# Shaping a minibinder against acylphosphatase

The target is acylphosphatase from an unclassified Arthrobacter.

Target sequence: MAGHDGSASDSVRLDARVFGVVQGVGFRFWTMGKAEELGLTGEVKNLDDGSVAVVAEGPEPQVRDLLDWLNSGRTPGRVERVDNELSAAEGRFRGFNAR

Starting binder: MLSEEIRAKVEQMRRFFRENYPELADRADELAEEVLENEYEELGEYVERGIEKFLRGELDESDAEAFLQEVEEKLEAAR

Co-folded model of the target and the binder:
Amino acid sequence: MAGHDGSASDSVRLDARVFGVVQGVGFRFWTMGKAEELGLTGEVKNLDDGSVAVVAEGPEPQVRDLLDWLNSGRTPGRVERVDNELSAAEGRFRGFNAR
Amino acid sequence: MLSEEIRAKVEQMRRFFRENYPELADRADELAEEVLENEYEELGEYVERGIEKFLRGELDESDAEAFLQEVEEKLEAAR
């Protein structure tokens, strides 16, 4: 079956760190909703410095759509900066969750 | 026929908000009643999936407010 051969090797991983007014504004719920809409796996987590970490895996066009959305001005709160890196997906997530 | 299925899903939401976010409970009740009364099946499913996110994750009141706002926007679009 297809699950053994190719899906993870065709997928990318986004590691993003989102700065701004992004905690206490529903940011994690909206990010989960957007990721689910795009069919992505991963997680979103509030960090102690007030930023939000987003890890997303899936097909590159959808992962880039998520990154675009994070920069779009249509998120909750106010995103001031997104630091990010794309790499090969590791295939370790089973859904998209908040931590 | 399907109103019993929708009822179960929105009752989960109503109970969740009454127990965890009482300042939002009246708003949750109003939205739940509209979903049920109009038999909006897709919104019932959305509600169920949304409550499951709260039950399995580390979300907070601001996320709960965002969820209810999204339900409200989806109801407006469905009218």
């Amino acid at each position: 079956m297809a699950g053994h051969d190719g899906s993870a090797s065709d997928s990318v991983r986004l590691d993003a760190r989102v700065f701004g007014v992004v905690q206490g504004v529903g940011f994690r719920f909206w990010t989960m909703g957007k990721a689910e809409e795009l069919g992505l796996t991963g997680e979103v987590k509030n960090l102690d410095d007030g930023s939000v970490a987003v890890v997303a895996e899936g097909p590159e066009p959808q992962v880039r759509d998520l990154l675009d959305w994070l920069n779009s001005g249509r998120t909750p709160g106010r995103v001031e900066r997104v630091d990010n890196e794309l790499s090969a997906a590791e295939g370790r997530f089973r859904g998209f969750n908040a931590r | 026929m399907l109103s019993e299925e929708i009822r179960a899903k929105v009752e989960q939401m109503r109970r969740f908000f009454r127990e965890n976010y009482p300042e939002l409970a009246d708003r949750a009740d109003e939205l739940a009643e509209e979903v049920l009364e109009n038999e909006y099946e897709e919104l019932g499913e959305y509600v169920e999936r949304g409550i499951e996110k709260f039950l399995r994750g580390e979300l907070d009141e601001s996320d709960a407010e965002a969820f209810l706002q999204e339900v409200e926007e989806k109801l407006e679009a469905a009218r």

All structures and changes in binding described here are computed predictions, unconfirmed by measurement.

## The binder's loop and the start of helix 4

Problem: With the starting binder as the reference, what follows from D60A in its loop and S62G in helix 4?

Solution: The variant comes out far behind in the prediction, with no reliable placement on the target. In the reference, D60 forms a salt bridge with target R28, while S62 rests against target G24 and V25 and hydrogen-bonds to the backbone of V25 and G26. The replacements remove the polar groups suited to these bonds, but their effects cannot be separated.

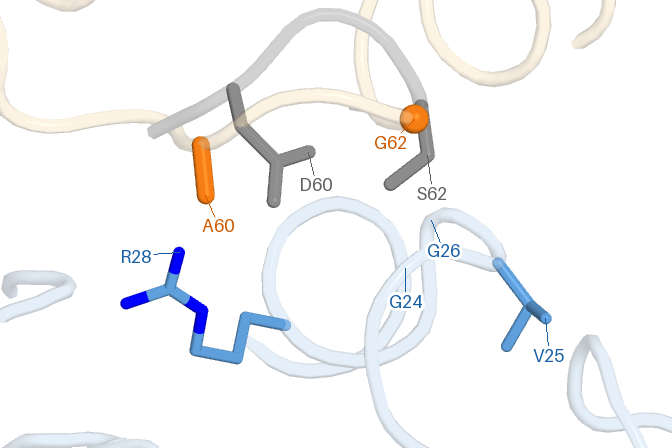
D60A and S62G near target G24, V25, G26 and R28, with old side chains gray, new ones orange and target residues blue. Dashes in these pictures mark polar contacts in a single prediction; a bond that most other predictions lack is treated as absent in the text.

Problem: How does the binder fare with S62N and D63F, both in helix 4?

Solution: It ranks far worse, and its bound position is uncertain. Binder D63 normally lies against target G26 and F29, pairs with R28 and hydrogen-bonds to the F29 backbone. Phenylalanine cannot supply that polar chemistry, and asparagine may fit poorly in serine's place. Either could be responsible.

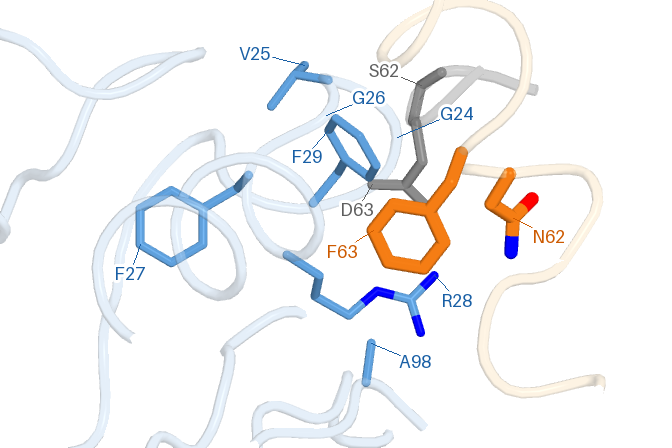
S62N and D63F beside target G24 through F29 and A98.

Problem: What about L59S in the loop together with S62Y?

Solution: The predicted effect is negative. Binder L59 nestles among target R28, F29, M32 and A98, whereas serine only grazes R28. Y62 retains contact with target G24 but loses serine's hydrogen bonds. Binder E58 also loses its backbone bond to target R28, and a new contact between binder A66 and target F29 apparently fails to compensate.

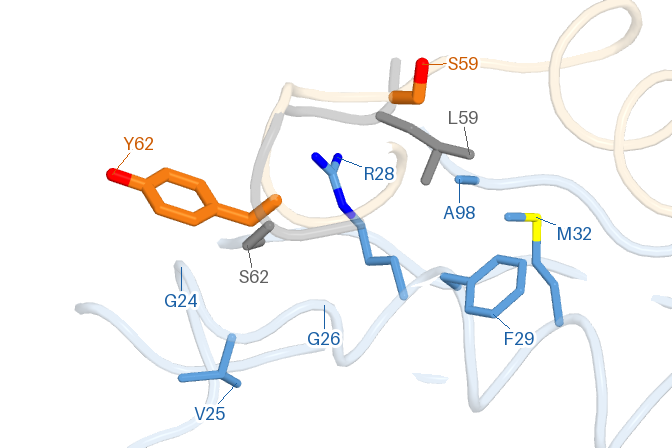
L59S and S62Y with target G24, V25, G26, R28, F29, M32 and A98.

Problem: Does shortening a loop side chain with E58D matter?

Solution: The ranking is essentially unchanged. Like glutamate, aspartate lies against target R99 and keeps the backbone hydrogen bond to target R28, so either acid seems adequate in this setting. The reference keeps E58.

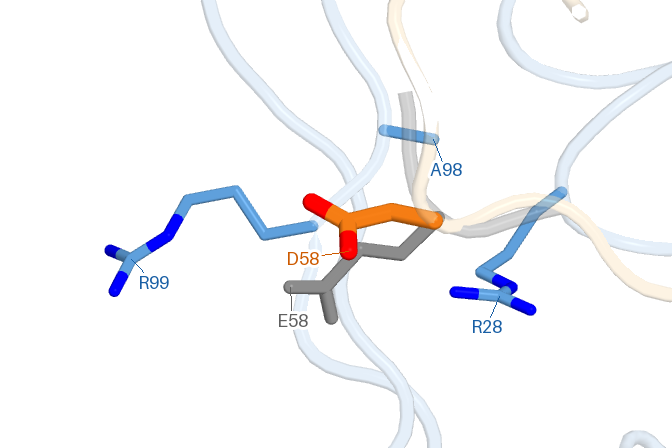
E58D beside target R28, A98 and R99.

Problem: What happens when L59Y puts an aromatic ring in the loop?

Solution: This variant ranks worse. Tyrosine still meets target M32 and A98 but gives up R28 and F29. Leucine's branched shape probably suits this largely nonpolar patch better than a long, flat ring does.

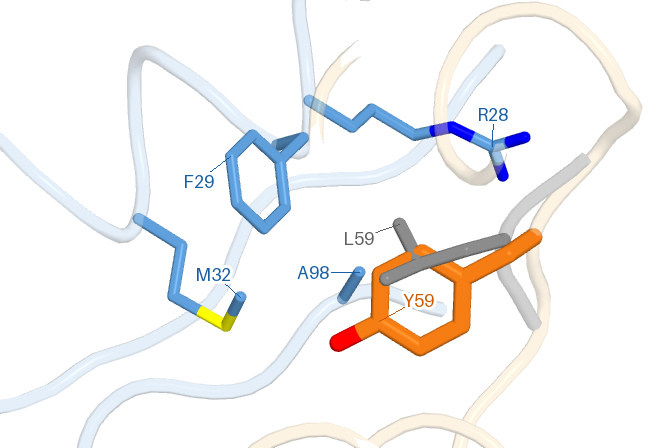
L59Y among target R28, F29, M32 and A98.

## The surface around target F29

Problem: Where does L59T, combined with F67M in helix 4, leave the design?

Solution: It comes out behind in the prediction. The smaller, more polar threonine only brushes target R28, M32 and A98. Methionine preserves the contact of binder F67 with target F29, which binder A66 now joins. Looser loop packing is a plausible cause, although neither replacement is tested alone.

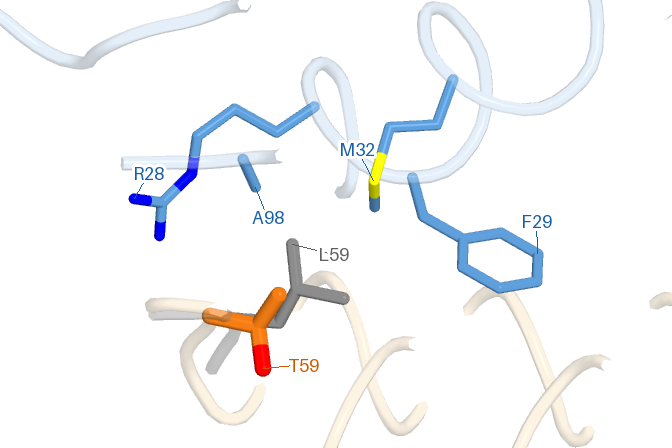
L59T with target R28, F29, M32 and A98.

Problem: How does helix 4 respond to A66P?

Solution: The predicted effect is strongly negative, and no dependable complex emerges. Alanine has only glancing contact with target G26, F29 and W30, so there is little packing to lose. Proline lacks a backbone amide hydrogen and may distort the helix that presents binder S62, D63 and F67.

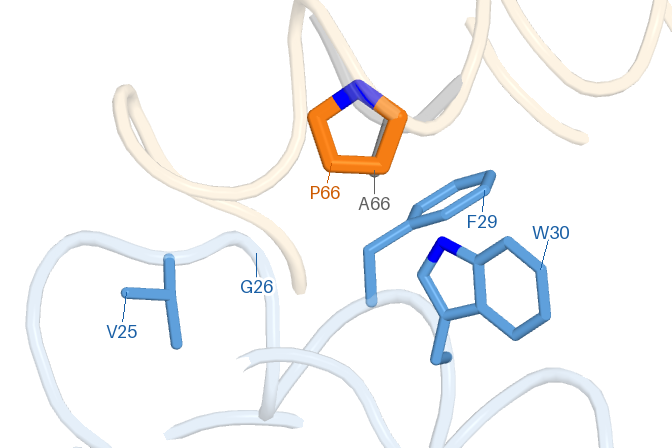
A66P laid onto the earlier design's pose, near target V25, G26, F29 and W30.

Problem: Suppose R56E in helix 3 accompanies L59I. Which way does the ranking go?

Solution: It stays about level, and neither replacement is kept. E56 loses arginine's hydrogen bond to target N97, I59 merely skims target R28 and A98, and binder K53 leaves target M32. New contacts may offset these losses: binder K53 and D63 hydrogen-bond to the backbones of target F96 and R28, respectively, and binder A66 settles against target F29.

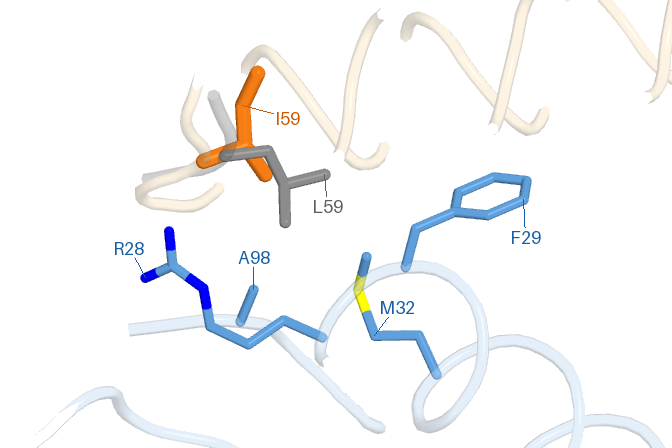
L59I alongside target R28, F29, M32 and A98.

Problem: What is the effect of K53L in helix 3 with E73F in helix 4?

Solution: The pair ranks worse. Lysine lies along target F29 and M32 and ends in a salt bridge with target E36. Leucine keeps only the M32 contact. Binder position 73 has no lasting contact before or after, so the visible loss is at position 53.

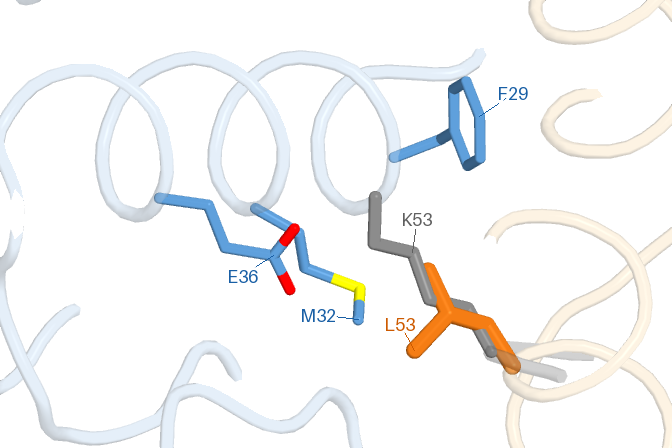
K53L facing target F29, M32 and E36.

Problem: What does F67E do in helix 4?

Solution: It puts the variant far behind in the prediction, without a trustworthy binding arrangement. Binder F67 ordinarily rests on target F29. Glutamate offers that nonpolar ring a charged group, which is probably costly to shield from water.

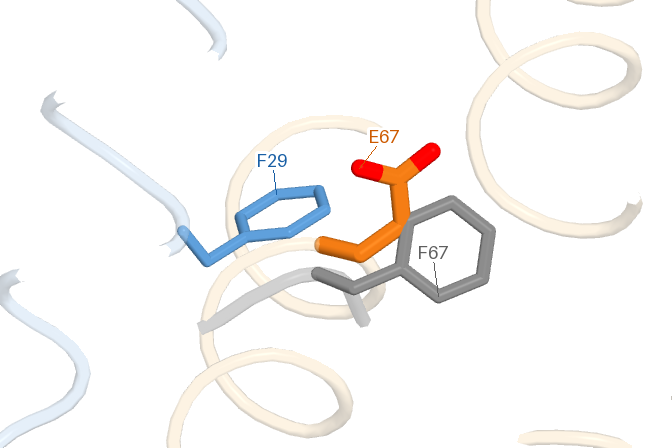
F67E superimposed on the earlier design's pose beside target F29.

Problem: And how does K53L fare on its own?

Solution: It ranks far worse, and the binder cannot be placed with confidence. This supports a role for lysine's combination of nonpolar reach and positive charge. The contacts do not explain why the penalty is milder with E73F present.

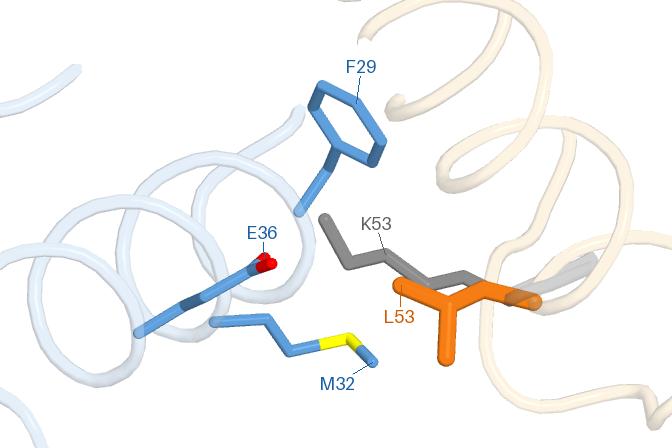
K53L overlaid on the earlier design's pose, with target F29, M32 and E36.

## Helix 3 and the adjoining loop

Problem: What comes of G57S in the loop plus E65R in helix 4?

Solution: The variant comes out ahead in the prediction and becomes the reference, carrying both replacements forward. Glycine hardly reaches target A98, whereas serine fits against target M32 and A98 and hydrogen-bonds to the A98 backbone. Binder position 65 makes no persistent target contact in either form. A small polar side chain engaging the target's strand is an appealing explanation, but no variant isolates it.

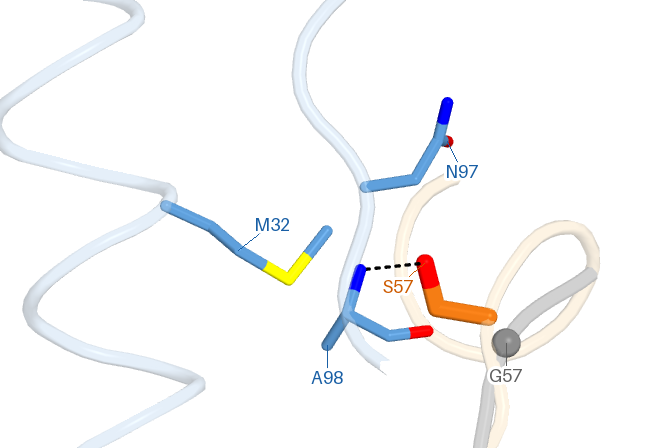
G57S next to target M32, N97 and A98.

Problem: How do G50S and K53F, both in helix 3, compare with this reference?

Solution: The predicted effect is roughly neutral, and the reference stands. Phenylalanine gives up the salt bridge but spreads across target F29, M32, G33 and E36. S50 turns glycine's faint contact with target F29 into closer packing. The added surface may balance the lost charge pair.

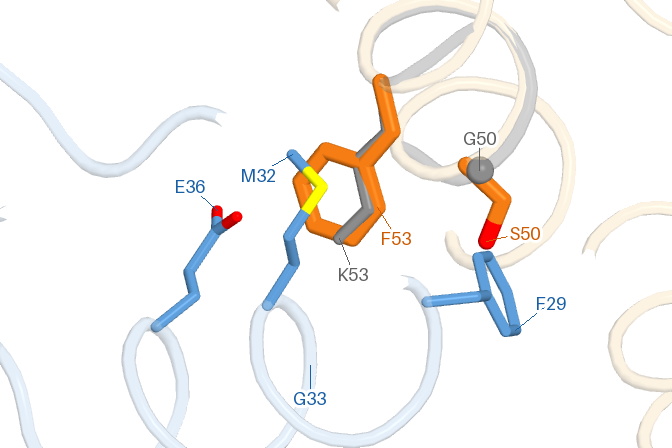
G50S and K53F opposite target F29, M32, G33 and E36.

Problem: What if the replacement is K53H?

Solution: The design ranks far worse. Histidine touches target M32 and E36, but loses target F29 and trades the E36 salt bridge for a hydrogen bond. Binder S57 also loses contact with target M32. A shorter, mostly uncharged side chain seems a poor substitute for lysine here.

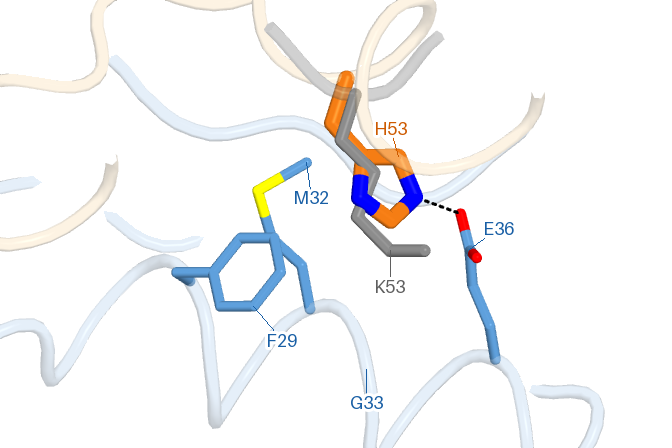
K53H near target F29, M32, G33 and E36.

Problem: Where does K53F rank when binder G50 is left in place?

Solution: It comes out behind in the prediction. The ring again covers target F29, M32, G33 and E36 without lysine's salt bridge, although binder R56 now pairs with E36. Since the version with G50S holds level, that serine appears to compensate for F53, perhaps through its contact with target F29.

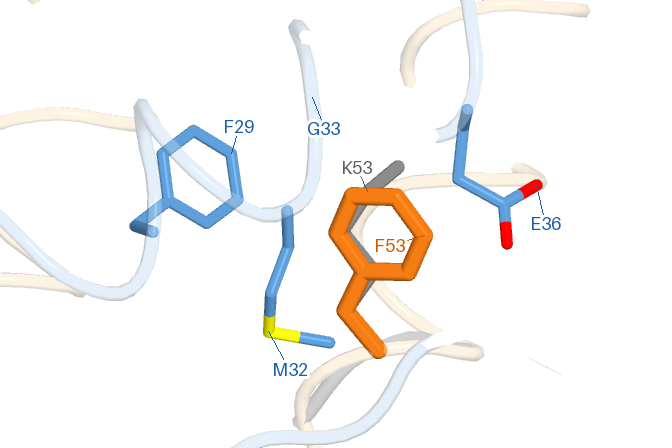
K53F against target F29, M32, G33 and E36.

## Helix 4 beyond the contact surface

Problem: Does exchanging one positive side chain for another, K74R, change anything?

Solution: Yes, the predicted effect is positive, and R74 joins S57 and R65 in the reference. Neither lysine nor arginine here touches the target consistently, so direct contacts do not explain the gain. An effect on the binder's own helix is possible but speculative.

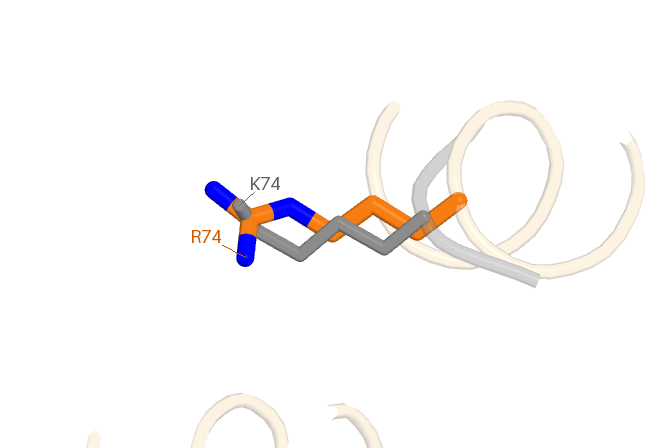
K74R, with no target residue close enough to be drawn.

## The loop beside target A98 and R99

Problem: How does E58D behave in this updated reference?

Solution: This time it ranks worse. Binder E58 now shares a backbone-to-backbone hydrogen bond with target A98, besides its backbone bond to target R28 and its packing against target R99. Aspartate retains only the R28 bond. A replacement that is neutral in the starting binder may become costly once the loop engages the strand more closely.

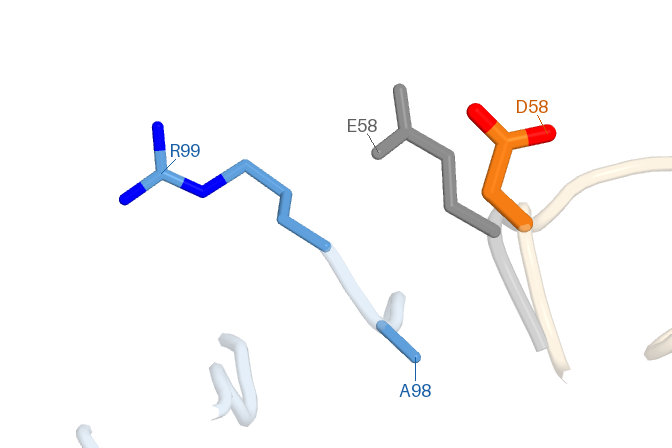
E58D beside target A98 and R99.

Problem: What does an uncharged amide, E58N, do at the same position?

Solution: The predicted effect is negative, so E58 stays. Asparagine preserves the contacts with target R28, A98 and R99, although binder S62 loses its hydrogen bond to the backbone of target V25. Removing negative charge near target arginines may contribute, but the aspartate result suggests that length matters too.

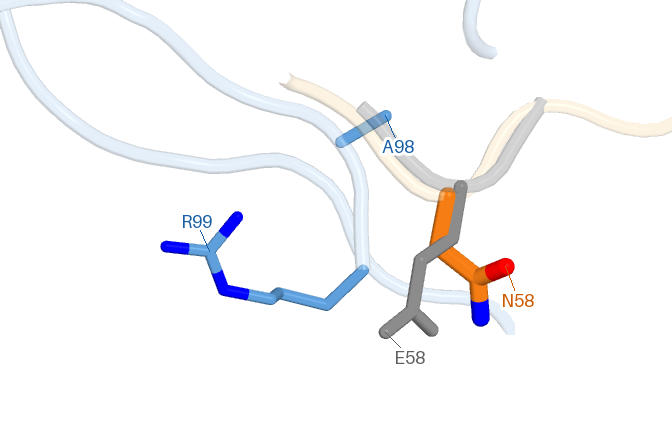
E58N beside target A98 and R99.

## The whole interface

The best design carries G57S, E65R and K74R. It ranks far better than the starting binder, and its interface is predicted with confidence.

Final binder: MLSEEIRAKVEQMRRFFRENYPELADRADELAEEVLENEYEELGEYVERGIEKFLRSELDESDARAFLQEVEERLEAAR

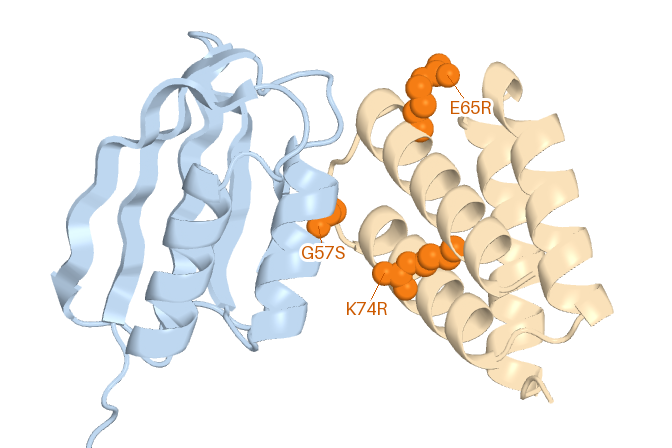
The final complex, with the target pale blue, the binder pale orange and side chains that differ from the start shown as orange spheres.

The predictions favor a nonpolar centre around target F29 and M32. Binder F54 and F67 meet F29, while leucine at binder position 59 reaches both and extends to target R28 and A98. At binder position 53 they favor lysine, which adds packing and pairs with target E36. Phenylalanine keeps pace there only alongside G50S.

Around that centre, the favored design uses polar side chains. Acidic binder D60 and D63 pair with target R28, and small S62 bonds to the backbone of target V25 and G26. Along the target's strand, binder R56 engages F96 and N97 while also reaching E36, binder S57 bonds to A98, and a full-length glutamate at binder position 58 lies against R99. Binder E70 rests on target W30, though it is never varied. Binder R65 and R74 are retained without a steady contact to explain their role.

The predictions argue against proline at binder position 66, a negative charge at 67, leucine or histidine at 53, tyrosine at 59 and shorter side chains at 58 in the final loop. On the weaker evidence of paired replacements, they also disfavor small polar residues at 59 and giving up the polar bonds of binder D60, S62 and D63.